Changing a designed minibinder against a cotton disease resistance protein

The target is a disease resistance protein from Gossypium, the cotton genus, and the sequence shown may be one domain of it.

Target sequence: MSWLILAPNLRDLVISWCPEMEEILSEEKLGEVADVIGISYPKPFLKLETLYLSCLPKLKSIYWDALPFPCLKLIHIGGCRELKKLPLNSNSAKGNLLSIEGSKDWWARVEWKNEATRDAFLPSFKLLY

Starting binder, 92 residues: QQYYMAIIRSGDGGEYYIAILDKDGNLVEAFPIPANENPELVRELRRLRRKYLRAAAREPDPDLRREKFEETARLFRRLLGEDLEEAYRELQ

Structure prediction before any mutation:
């Protein structure tokens, strides 16, 4: 979804029932866009408040690196069985009242960069089912 | 060609939009929500709801089937302002 770099004021993103989607933003594809327009793209999601992902069975990646998410308030993950990595480090969404909604089984499958990052986000987890 | 759907909200206007994407994730079209002022869009959203409920019913894993039903109900409650029970009663 390379067009996301053209929407810097995006506050809410809801993606559902895209059965072939494997990634939301691709480093390779965004590199190709940057080459065409002759400038680097800004970091995405700088104003995003809601990231709502549901029924995405092949989704493996949101973003290839950690993002600051300075405005993020809600992450919802439902029916995304292949999504094991979140684009978060221990400084992501810092100071926000963040809610991360998902199933217990999904949360258990998340691969965290380290224990400190997991511990930073564990208080934000809300059981969805 | 198969299309994807996303819901977006920009800070500039504050309104929610349904974004229609092609299979490569390119923006094709966007519609404001709630969709009640566009009867053709409402009809297509109800058709999509039926399609997704049928797809969820075919899921053999009972836990994933339940998740798909619940996620579909949440999605179309936002898009149409209708819950699944009310829509189901209308089909009976």
């Amino acid at each position: 979804m390379s067009w996301l770099i053209l929407a810097p004021n995006l506050r809410d993103l809801v993606i559902s029932w895209c059965p072939e989607m494997e990634e939301i933003l691709s480093e390779e594809k965004l590199g190709e866009v940057a080459d065409v327009i002759g400038i680097s793209y800004p970091k995405p999601f700088l104003k995003l408040e809601t990231l709502y992902l549901s029924c995405l069975p092949k989704l493996k990646s949101i973003y290839w690196d950690a993002l600051p998410f300075p405005c993020l308030k809600l992450i919802h993950i439902g029916g995304c069985r292949e999504l094991k990595k979140l684009p978060l480090n221990s400084n992501s969404a810092k100071g926000n009242l963040l809610s991360i909604e998902g199933s217990k089984d999904w949360w258990a499958r998340v691969e965290w960069k380290n224990e400190a990052t997991r511990d930073a986000f564990l208080p934000s987890f809300k059981l969805l089912y | 060609q198969q299309y994807y759907m996303a819901i977006i909200r920009s800070g500039d206007g504050g309104e929610y939009y349904i974004a229609i994407l092609d299979k490569d994730g390119n923006l094709v079209e966007a519609f404001p929500i709630p969709a009640n002022e566009n009867p053709e869009l409402v009809r297509e959203l109800r058709r999509l709801r039926r399609k997704y409920l049928r797809a969820a019913a075919r899921e053999p894993d009972p836990d994933l089937r339940r998740e798909k039903f619940e996620e579909t109900a949440r999605l179309f409650r936002r898009l149409l302002g209708e819950d699944l029970e009310e829509a189901y009663r209308e089909l009976q």

Every structure and every outcome described here is computed, and none has been measured in a laboratory.

The first variant is D63S + E70R. Both positions lie in the binder's second helix, and both lose an acidic side chain: D63 becomes a small polar serine, E70 a positively charged arginine. The model cannot settle how the parent sequence, here the starting binder, sits on the target, so what these residues touch is unknown. The variant is less likely to bind, by the model, and the parent sequence stands. The new residues have no dependable placement either, so the contacts cannot explain the drop or divide it between the two changes.

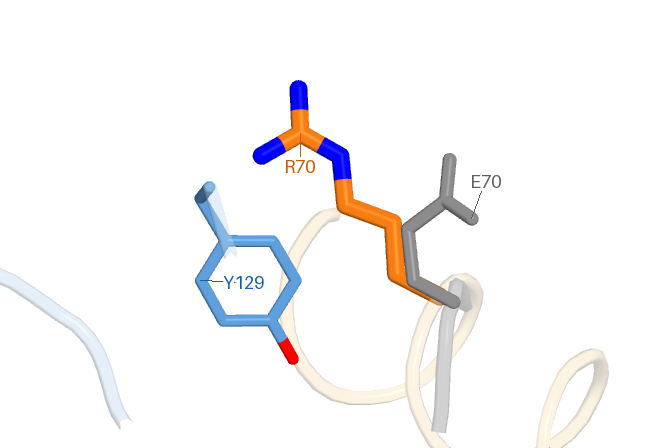
E70R in close-up, with the old side chain in gray, the new one in orange and the target's Y129 in blue. These views use one predicted model apiece and draw its polar contacts as dashes; the text counts only contacts that most of the models share.

Next comes Y52W + A55Q, in the binder's first helix. Tryptophan is a larger aromatic than tyrosine, and glutamine is longer and more polar than alanine. The contacts of Y52 and A55 are still unresolved. The pair is predicted to be tolerated, scoring about level with the parent sequence, which is kept. With no reliable placement, it is impossible to say whether both changes are neutral or one offsets the other.

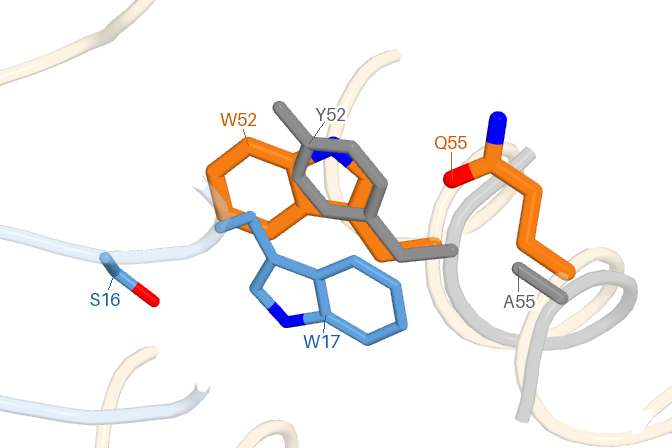
Y52W and A55Q near the target's S16 and W17.

The same tyrosine is then changed alone, as Y52P. Proline lacks the aromatic ring, and it also disturbs helices, because its backbone nitrogen has no hydrogen to give. What Y52 touches remains unknown. The variant scores below the parent sequence, which stays. No contacts are resolved for P52, but damage to the helix is a reasonable inference.

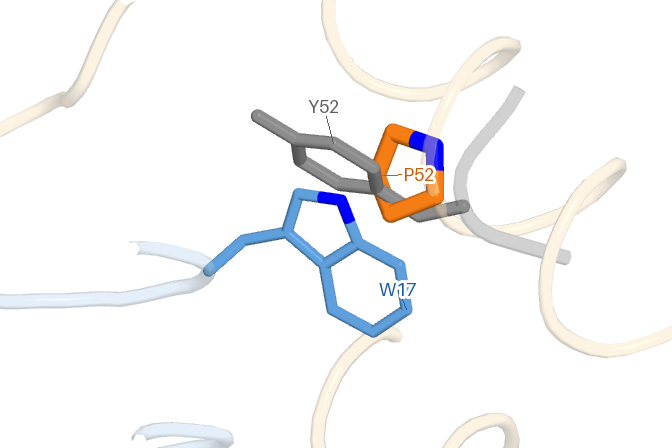
Y52P near the target's W17.

I7Y + E71M changes two separate parts of the binder. I7, in the first strand, becomes a bulkier aromatic with a hydroxyl; E71, in the second helix, trades its negative charge for a nonpolar chain of similar length. Neither old residue has a contact that can be trusted yet. Together the changes are predicted to be damaging, and neither is carried forward. The new contacts are equally unclear, and the pair does not show which change costs more.

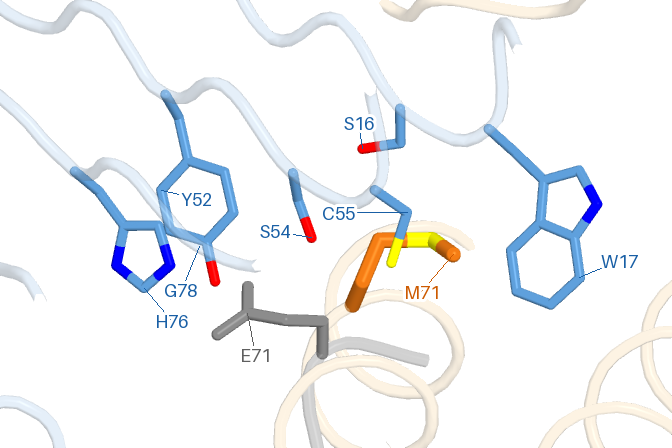
E71M near the target's S16, W17, Y52, S54, C55, H76 and G78.

In Y16I + E70M, a loop tyrosine gives way to isoleucine, and the glutamate at 70 in the second helix gives way to methionine. Both changes replace a polar or charged group with a nonpolar side chain. The old contacts are unresolved. The model sees no real difference from the parent sequence, which is retained. The new contacts are no clearer, so the level result could hide two opposing effects.

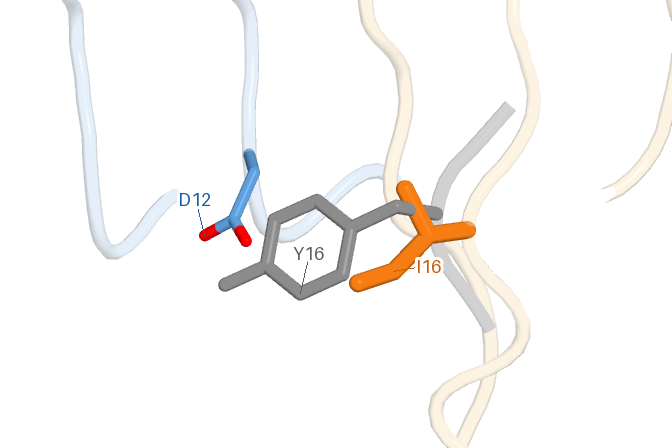
Y16I near the target's D12.

E70A + T72I stays in the second helix. Alanine removes most of the side chain at 70 along with its charge, and isoleucine replaces threonine's hydroxyl with more hydrocarbon. Neither E70 nor T72 has a known partner at this stage. The variant is expected to reduce affinity, and the parent sequence is unchanged. The new residues have no dependable contacts, so the cause stays open and the two changes cannot be separated.

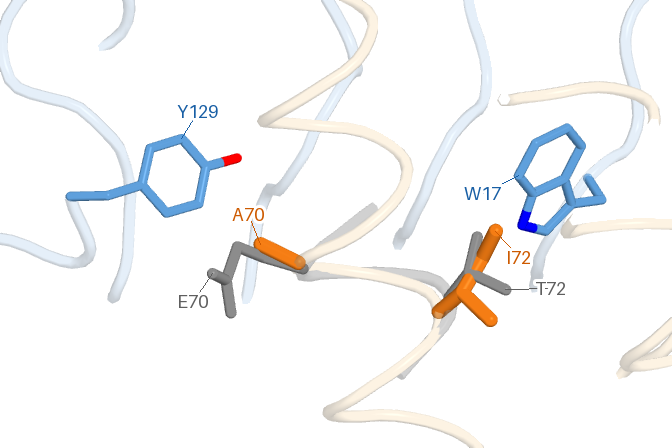
E70A and T72I near the target's W17 and Y129.

E71I tests position 71 of the second helix by itself. Isoleucine is nonpolar and branched, where glutamate is longer and negatively charged. E71's contacts are still undetermined. The variant is less likely to bind, by the model, and E71 stays. I71 has no resolved contacts, but the result suggests that this position needs a polar group that isoleucine lacks.

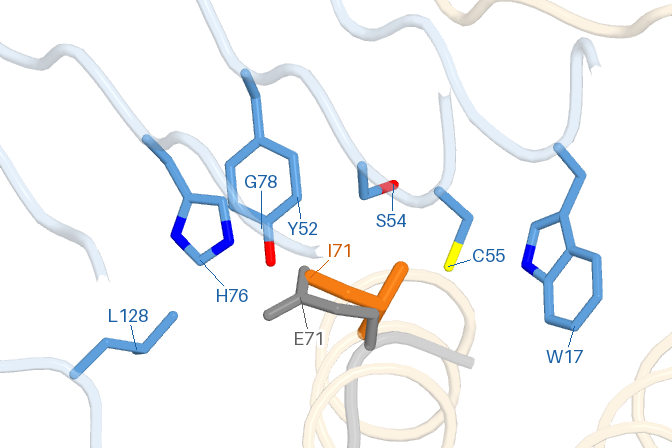
E71I near the target's W17, Y52, S54, C55, H76, G78 and L128.

One turn earlier in the second helix, E67R swaps a negative charge for a positive one on a longer side chain. The surroundings of E67 are not yet known. The variant scores below the parent sequence, and E67 is kept. R67 has no trustworthy contacts; the reversal of charge is the plainest suspect.

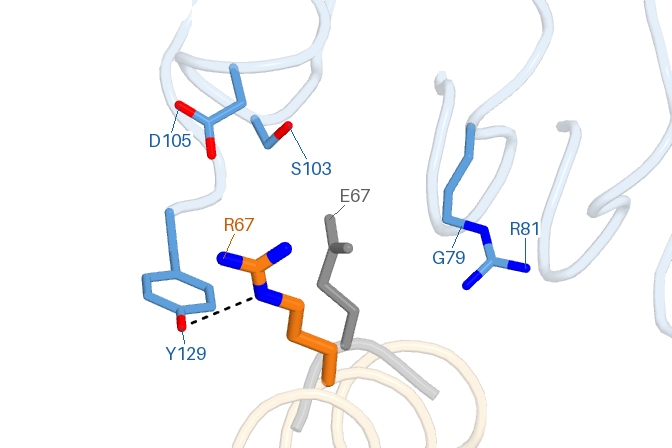
E67R near the target's G79, R81, S103, D105 and Y129.

E70K makes the same kind of reversal at position 70, this time without a companion change. E70 still has no identified partner on the target. The change is predicted to be damaging, so the glutamate remains. K70's contacts are unresolved too, though a positive charge seems unwelcome here, which would also fit the earlier result for D63S + E70R.

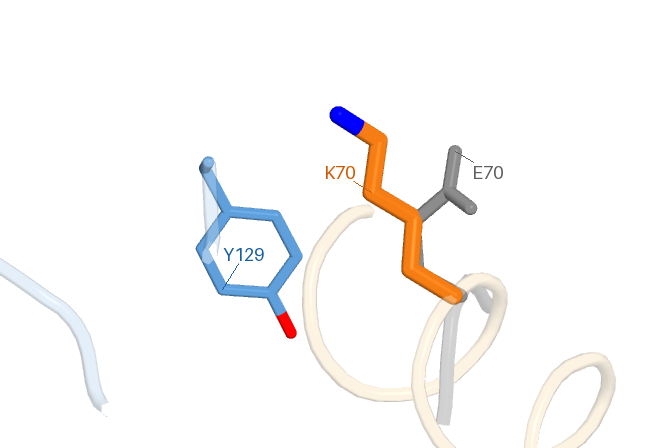
E70K near the target's Y129.

E67K returns to position 67 with lysine, which is positive like arginine but carries a different end group. The contacts of E67 remain unknown. The variant is expected to reduce affinity, and the parent sequence does not change. K67 cannot be placed with confidence, but lysine and arginine fare alike, which again points to charge.

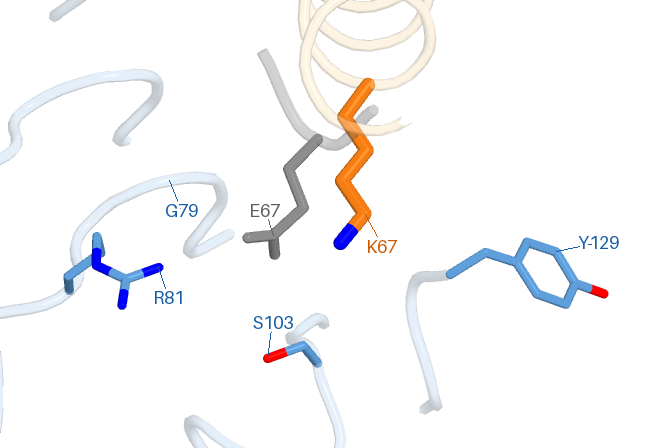
E67K near the target's G79, R81, S103 and Y129.

D63N + E67K keeps that lysine and adds asparagine at 63, also in the second helix. Asparagine is close to aspartate in size but has no charge. Neither old residue has a settled contact. The pair scores below the parent sequence and is not carried forward. The new contacts are unresolved; E67K is already unfavorable alone, so the pair says little about D63N.

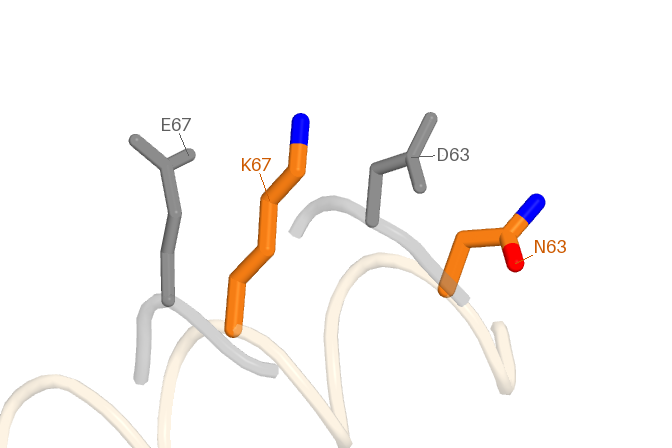
E67K and D63N, with the old binder laid onto the new pose and no target residue close enough to be drawn.

R78M lies further along the second helix. It replaces a long, positively charged side chain with a long nonpolar one. What R78 touches in the parent sequence is unknown. The variant is more likely to bind, by the model, and M78 becomes part of the parent sequence. The binder now has a confident placement, in which M78 packs against the target's V14. A likely reason is that methionine suits a nonpolar neighbor better than a charged arginine does.

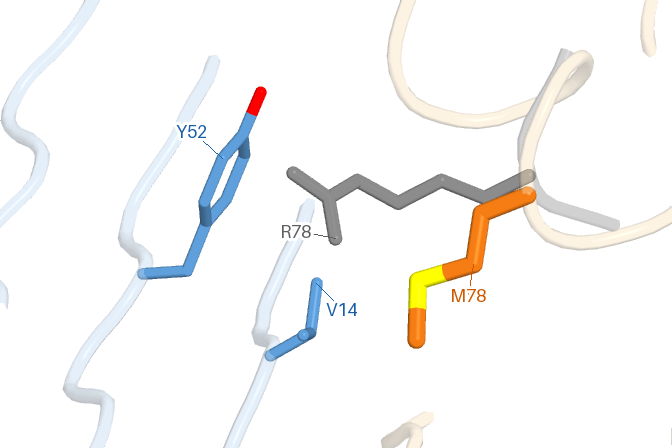
R78M near the target's V14 and Y52.

The contacts of the new parent sequence can now be read, and Y52F + E71F changes two residues that take part in them. The binder's Y52 packs against the target's W17. The binder's E71 hydrogen-bonds to the target's H76 and Y129 and packs against S54, C55, H76, G78 and Y129. Phenylalanine keeps the ring at 52 without the hydroxyl; at 71 it puts a ring where the acid was. The variant is far less likely to bind, by the model, and the parent sequence stays. The confident placement is gone, so no new contacts can be named. Loss of E71's hydrogen bonds is a likely contributor, but the pair does not isolate it.

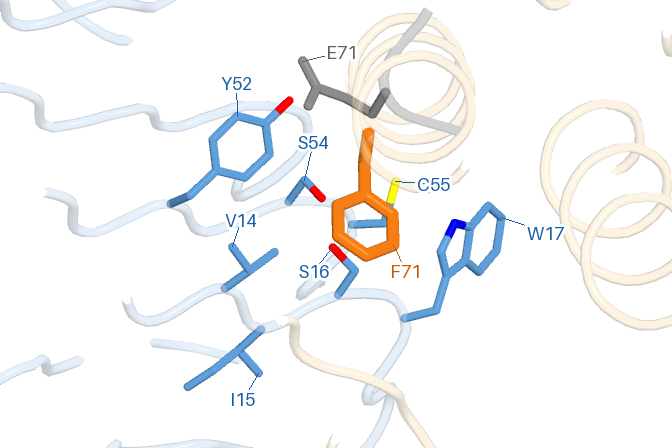
E71F laid onto the earlier design's pose, near the target's V14, I15, S16, W17, Y52, S54 and C55.

M5N is in the binder's first strand. M5 makes only slight contact with the target's V14, I15, S16 and C18, and asparagine is shorter and more polar. The change is predicted to be damaging, and M5 is kept. N5 still grazes I15, S16 and C18 but no longer reaches V14. Elsewhere the binder's I8 and L27 gain packing on W3, and E67 gains packing on G79, while salt bridges are lost from R9 to E49, D12 to R11 and D61 to R81. Those lost charge pairs may outweigh the gains.

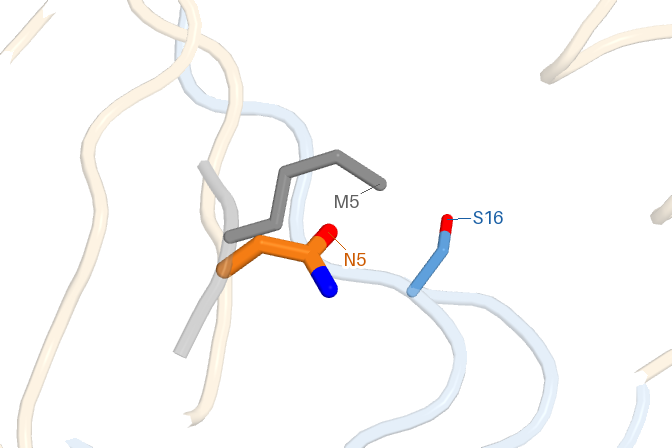
M5N near the target's S16.

A19L + K68Y joins a change in the second strand to one in the second helix. A19 has no steady contact with the target, while K68 packs against the target's W17 and C55. Leucine adds nonpolar bulk; tyrosine replaces a flexible charged chain with an aromatic ring. The variant scores far above the parent sequence, and both changes are carried forward. L19 now packs against W3, and Y68 keeps W17 and C55 while adding G79. The binder's L64 also gains packing on G79, although S10 loses a hydrogen bond to the backbone of N9. The added nonpolar and aromatic surface probably helps, but the share of each change is unknown.

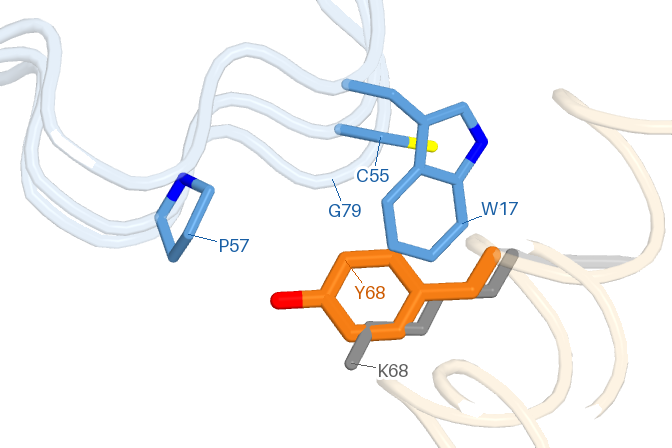
K68Y near the target's W17, C55, P57 and G79.

L21Q, also in the second strand, exchanges a nonpolar side chain for a polar one of broadly similar size. L21 lightly touches the target's M1 and W3. The change is predicted to be severely damaging, and L21 remains. The variant has no confident placement, so Q21 has no contacts to report. A polar amide is probably a poor fit beside these nonpolar residues, though such light contact hardly accounts for so large a drop.

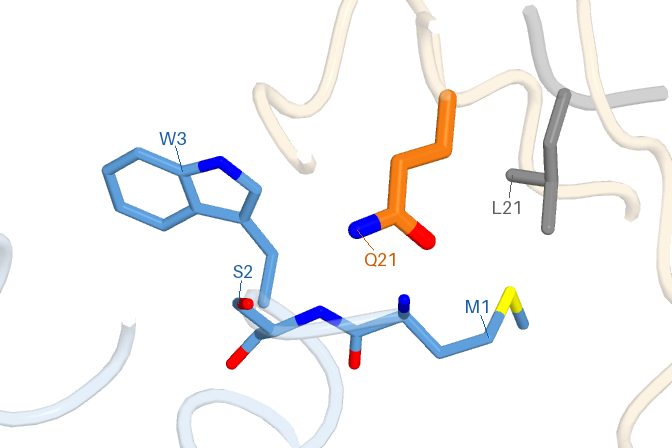
L21Q near the target's M1, S2 and W3.

E71D is the gentlest change yet at position 71, since aspartate keeps the negative charge and is only one carbon shorter. In the parent sequence, the binder's E71 hydrogen-bonds to the target's Y52, H76 and Y129 and packs against S54, C55, H76, G78 and Y129. The variant scores far below the parent sequence, and the glutamate is retained. The model no longer places the binder confidently, so D71 has no reliable contacts. The likely lesson is that charge alone is not enough here and that glutamate's extra length matters.

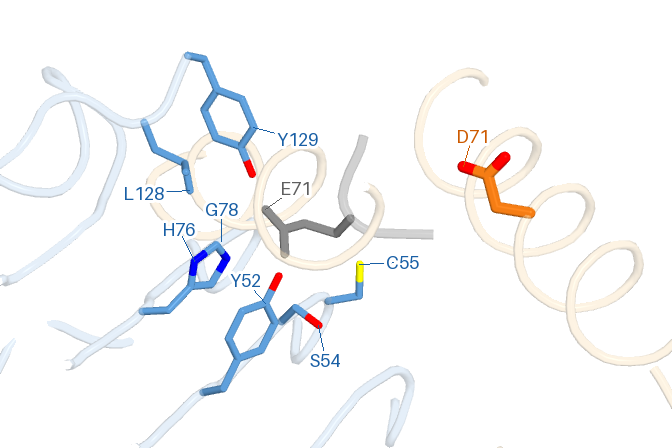
E71D laid onto the earlier design's pose, near the target's Y52, S54, C55, H76, G78, L128 and Y129.

G11L places a large nonpolar side chain in a binder loop where glycine had none. Through its backbone, G11 hydrogen-bonds to the backbone of the target's N9. The variant is expected to reduce affinity, so the glycine stays. L11 packs against R11 and D12, but the bond to N9 is gone. The binder's R9 also loses its packing on R11 and its salt bridge with E49, and Y16 loses its hydrogen bond to D12. The new packing seems not to repay the polar contacts lost around it.

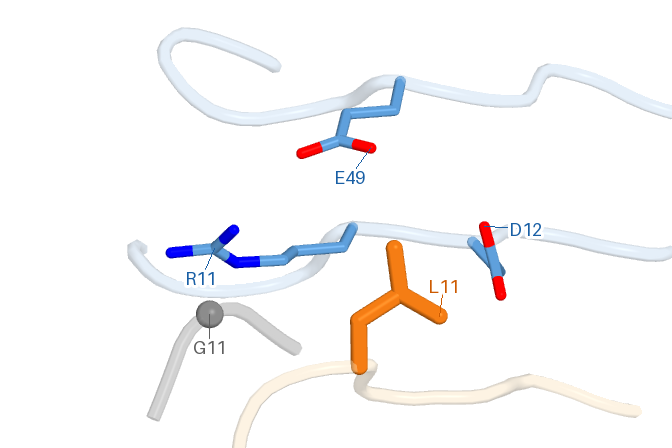
G11L, with the old binder laid onto the new pose, near the target's R11, D12 and E49.

A6V enlarges a small nonpolar residue in the first strand. A6 makes slight contact with the target's M1, V14 and I15, and valine adds a little branched bulk. The variant is more likely to bind, by the model, and V6 joins the parent sequence. V6 packs against W3 and I15, and the binder's S10 regains its hydrogen bond to the backbone of N9. The larger nonpolar side chain probably fills the space beside W3 and I15 better than alanine does.

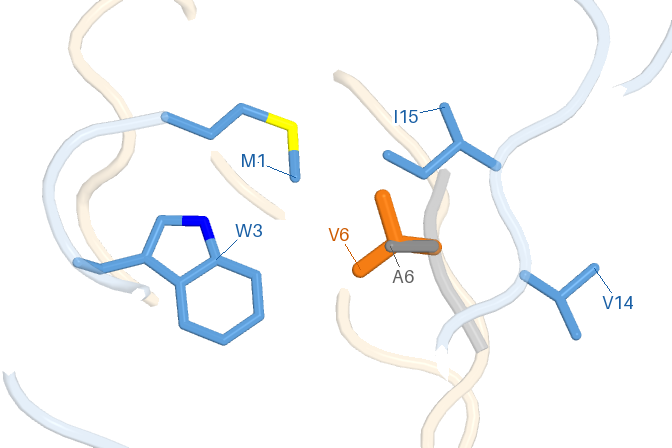
A6V near the target's M1, W3, V14 and I15.

That last variant is the best design overall. It carries A6V, A19L, K68Y and R78M, and it scores far above the starting binder.

Final binder: QQYYMVIIRSGDGGEYYILILDKDGNLVEAFPIPANENPELVRELRRLRRKYLRAAAREPDPDLRREYFEETARLFRMLLGEDLEEAYRELQ

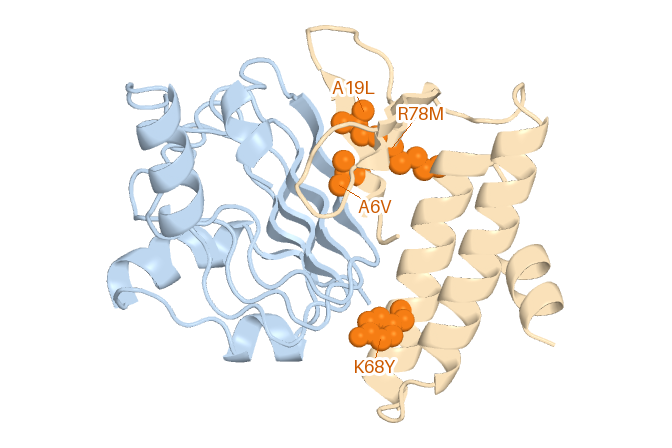
The whole final complex, with the target in pale blue, the binder in pale orange and the side chains that differ from the start as orange spheres.

Taken together, the predictions favor a binder that offers this target nonpolar strands and a second helix with well-placed polar groups. In the first strand, V6 packs on the target's W3 and I15, I7 on V14 and I8 on L10. The backbones of I7 and R9 hydrogen-bond to the target's backbone, while R9's side chain forms salt bridges with D12 and E49. These positions favor nonpolar side chains facing the nonpolar patch and a positive charge facing the acids. In the second strand, L19 and L21 both pack on W3, and a polar residue at 21 is strongly disfavored.

The target's W17 favors company from both helices. The binder's Y52, A55 and A56 pack on it from the first helix, and Y68 does so from the second. At 52, proline is disfavored; tryptophan is tolerated alongside A55Q, and phenylalanine was tried only together with E71F, so its own effect is unknown.

Position 71 gives the firmest lesson. Glutamate hydrogen-bonds to the target's Y52 and H76, and isoleucine and aspartate each score lower alone, as do methionine and phenylalanine in pairs. It favors both an acid and the full length of glutamate. E67 hydrogen-bonds to the backbone of G79, and positive replacements there are disfavored. Lysine is also disfavored at 70, although the final contacts give E70 no clear role. M78 helped when it arrived, but its packing on V14 is not among the final contacts, so the reason for its benefit is less certain.

The predictions advise against filling the glycine at 11, putting positive charge at 67 or 70, and shortening or neutralizing E71. One weak spot may remain: the binder's D63 sits near the target's D105, and like charges repel. Serine and asparagine at 63 were tried only beside other changes, so whether replacing D63 alone would help is still an open question.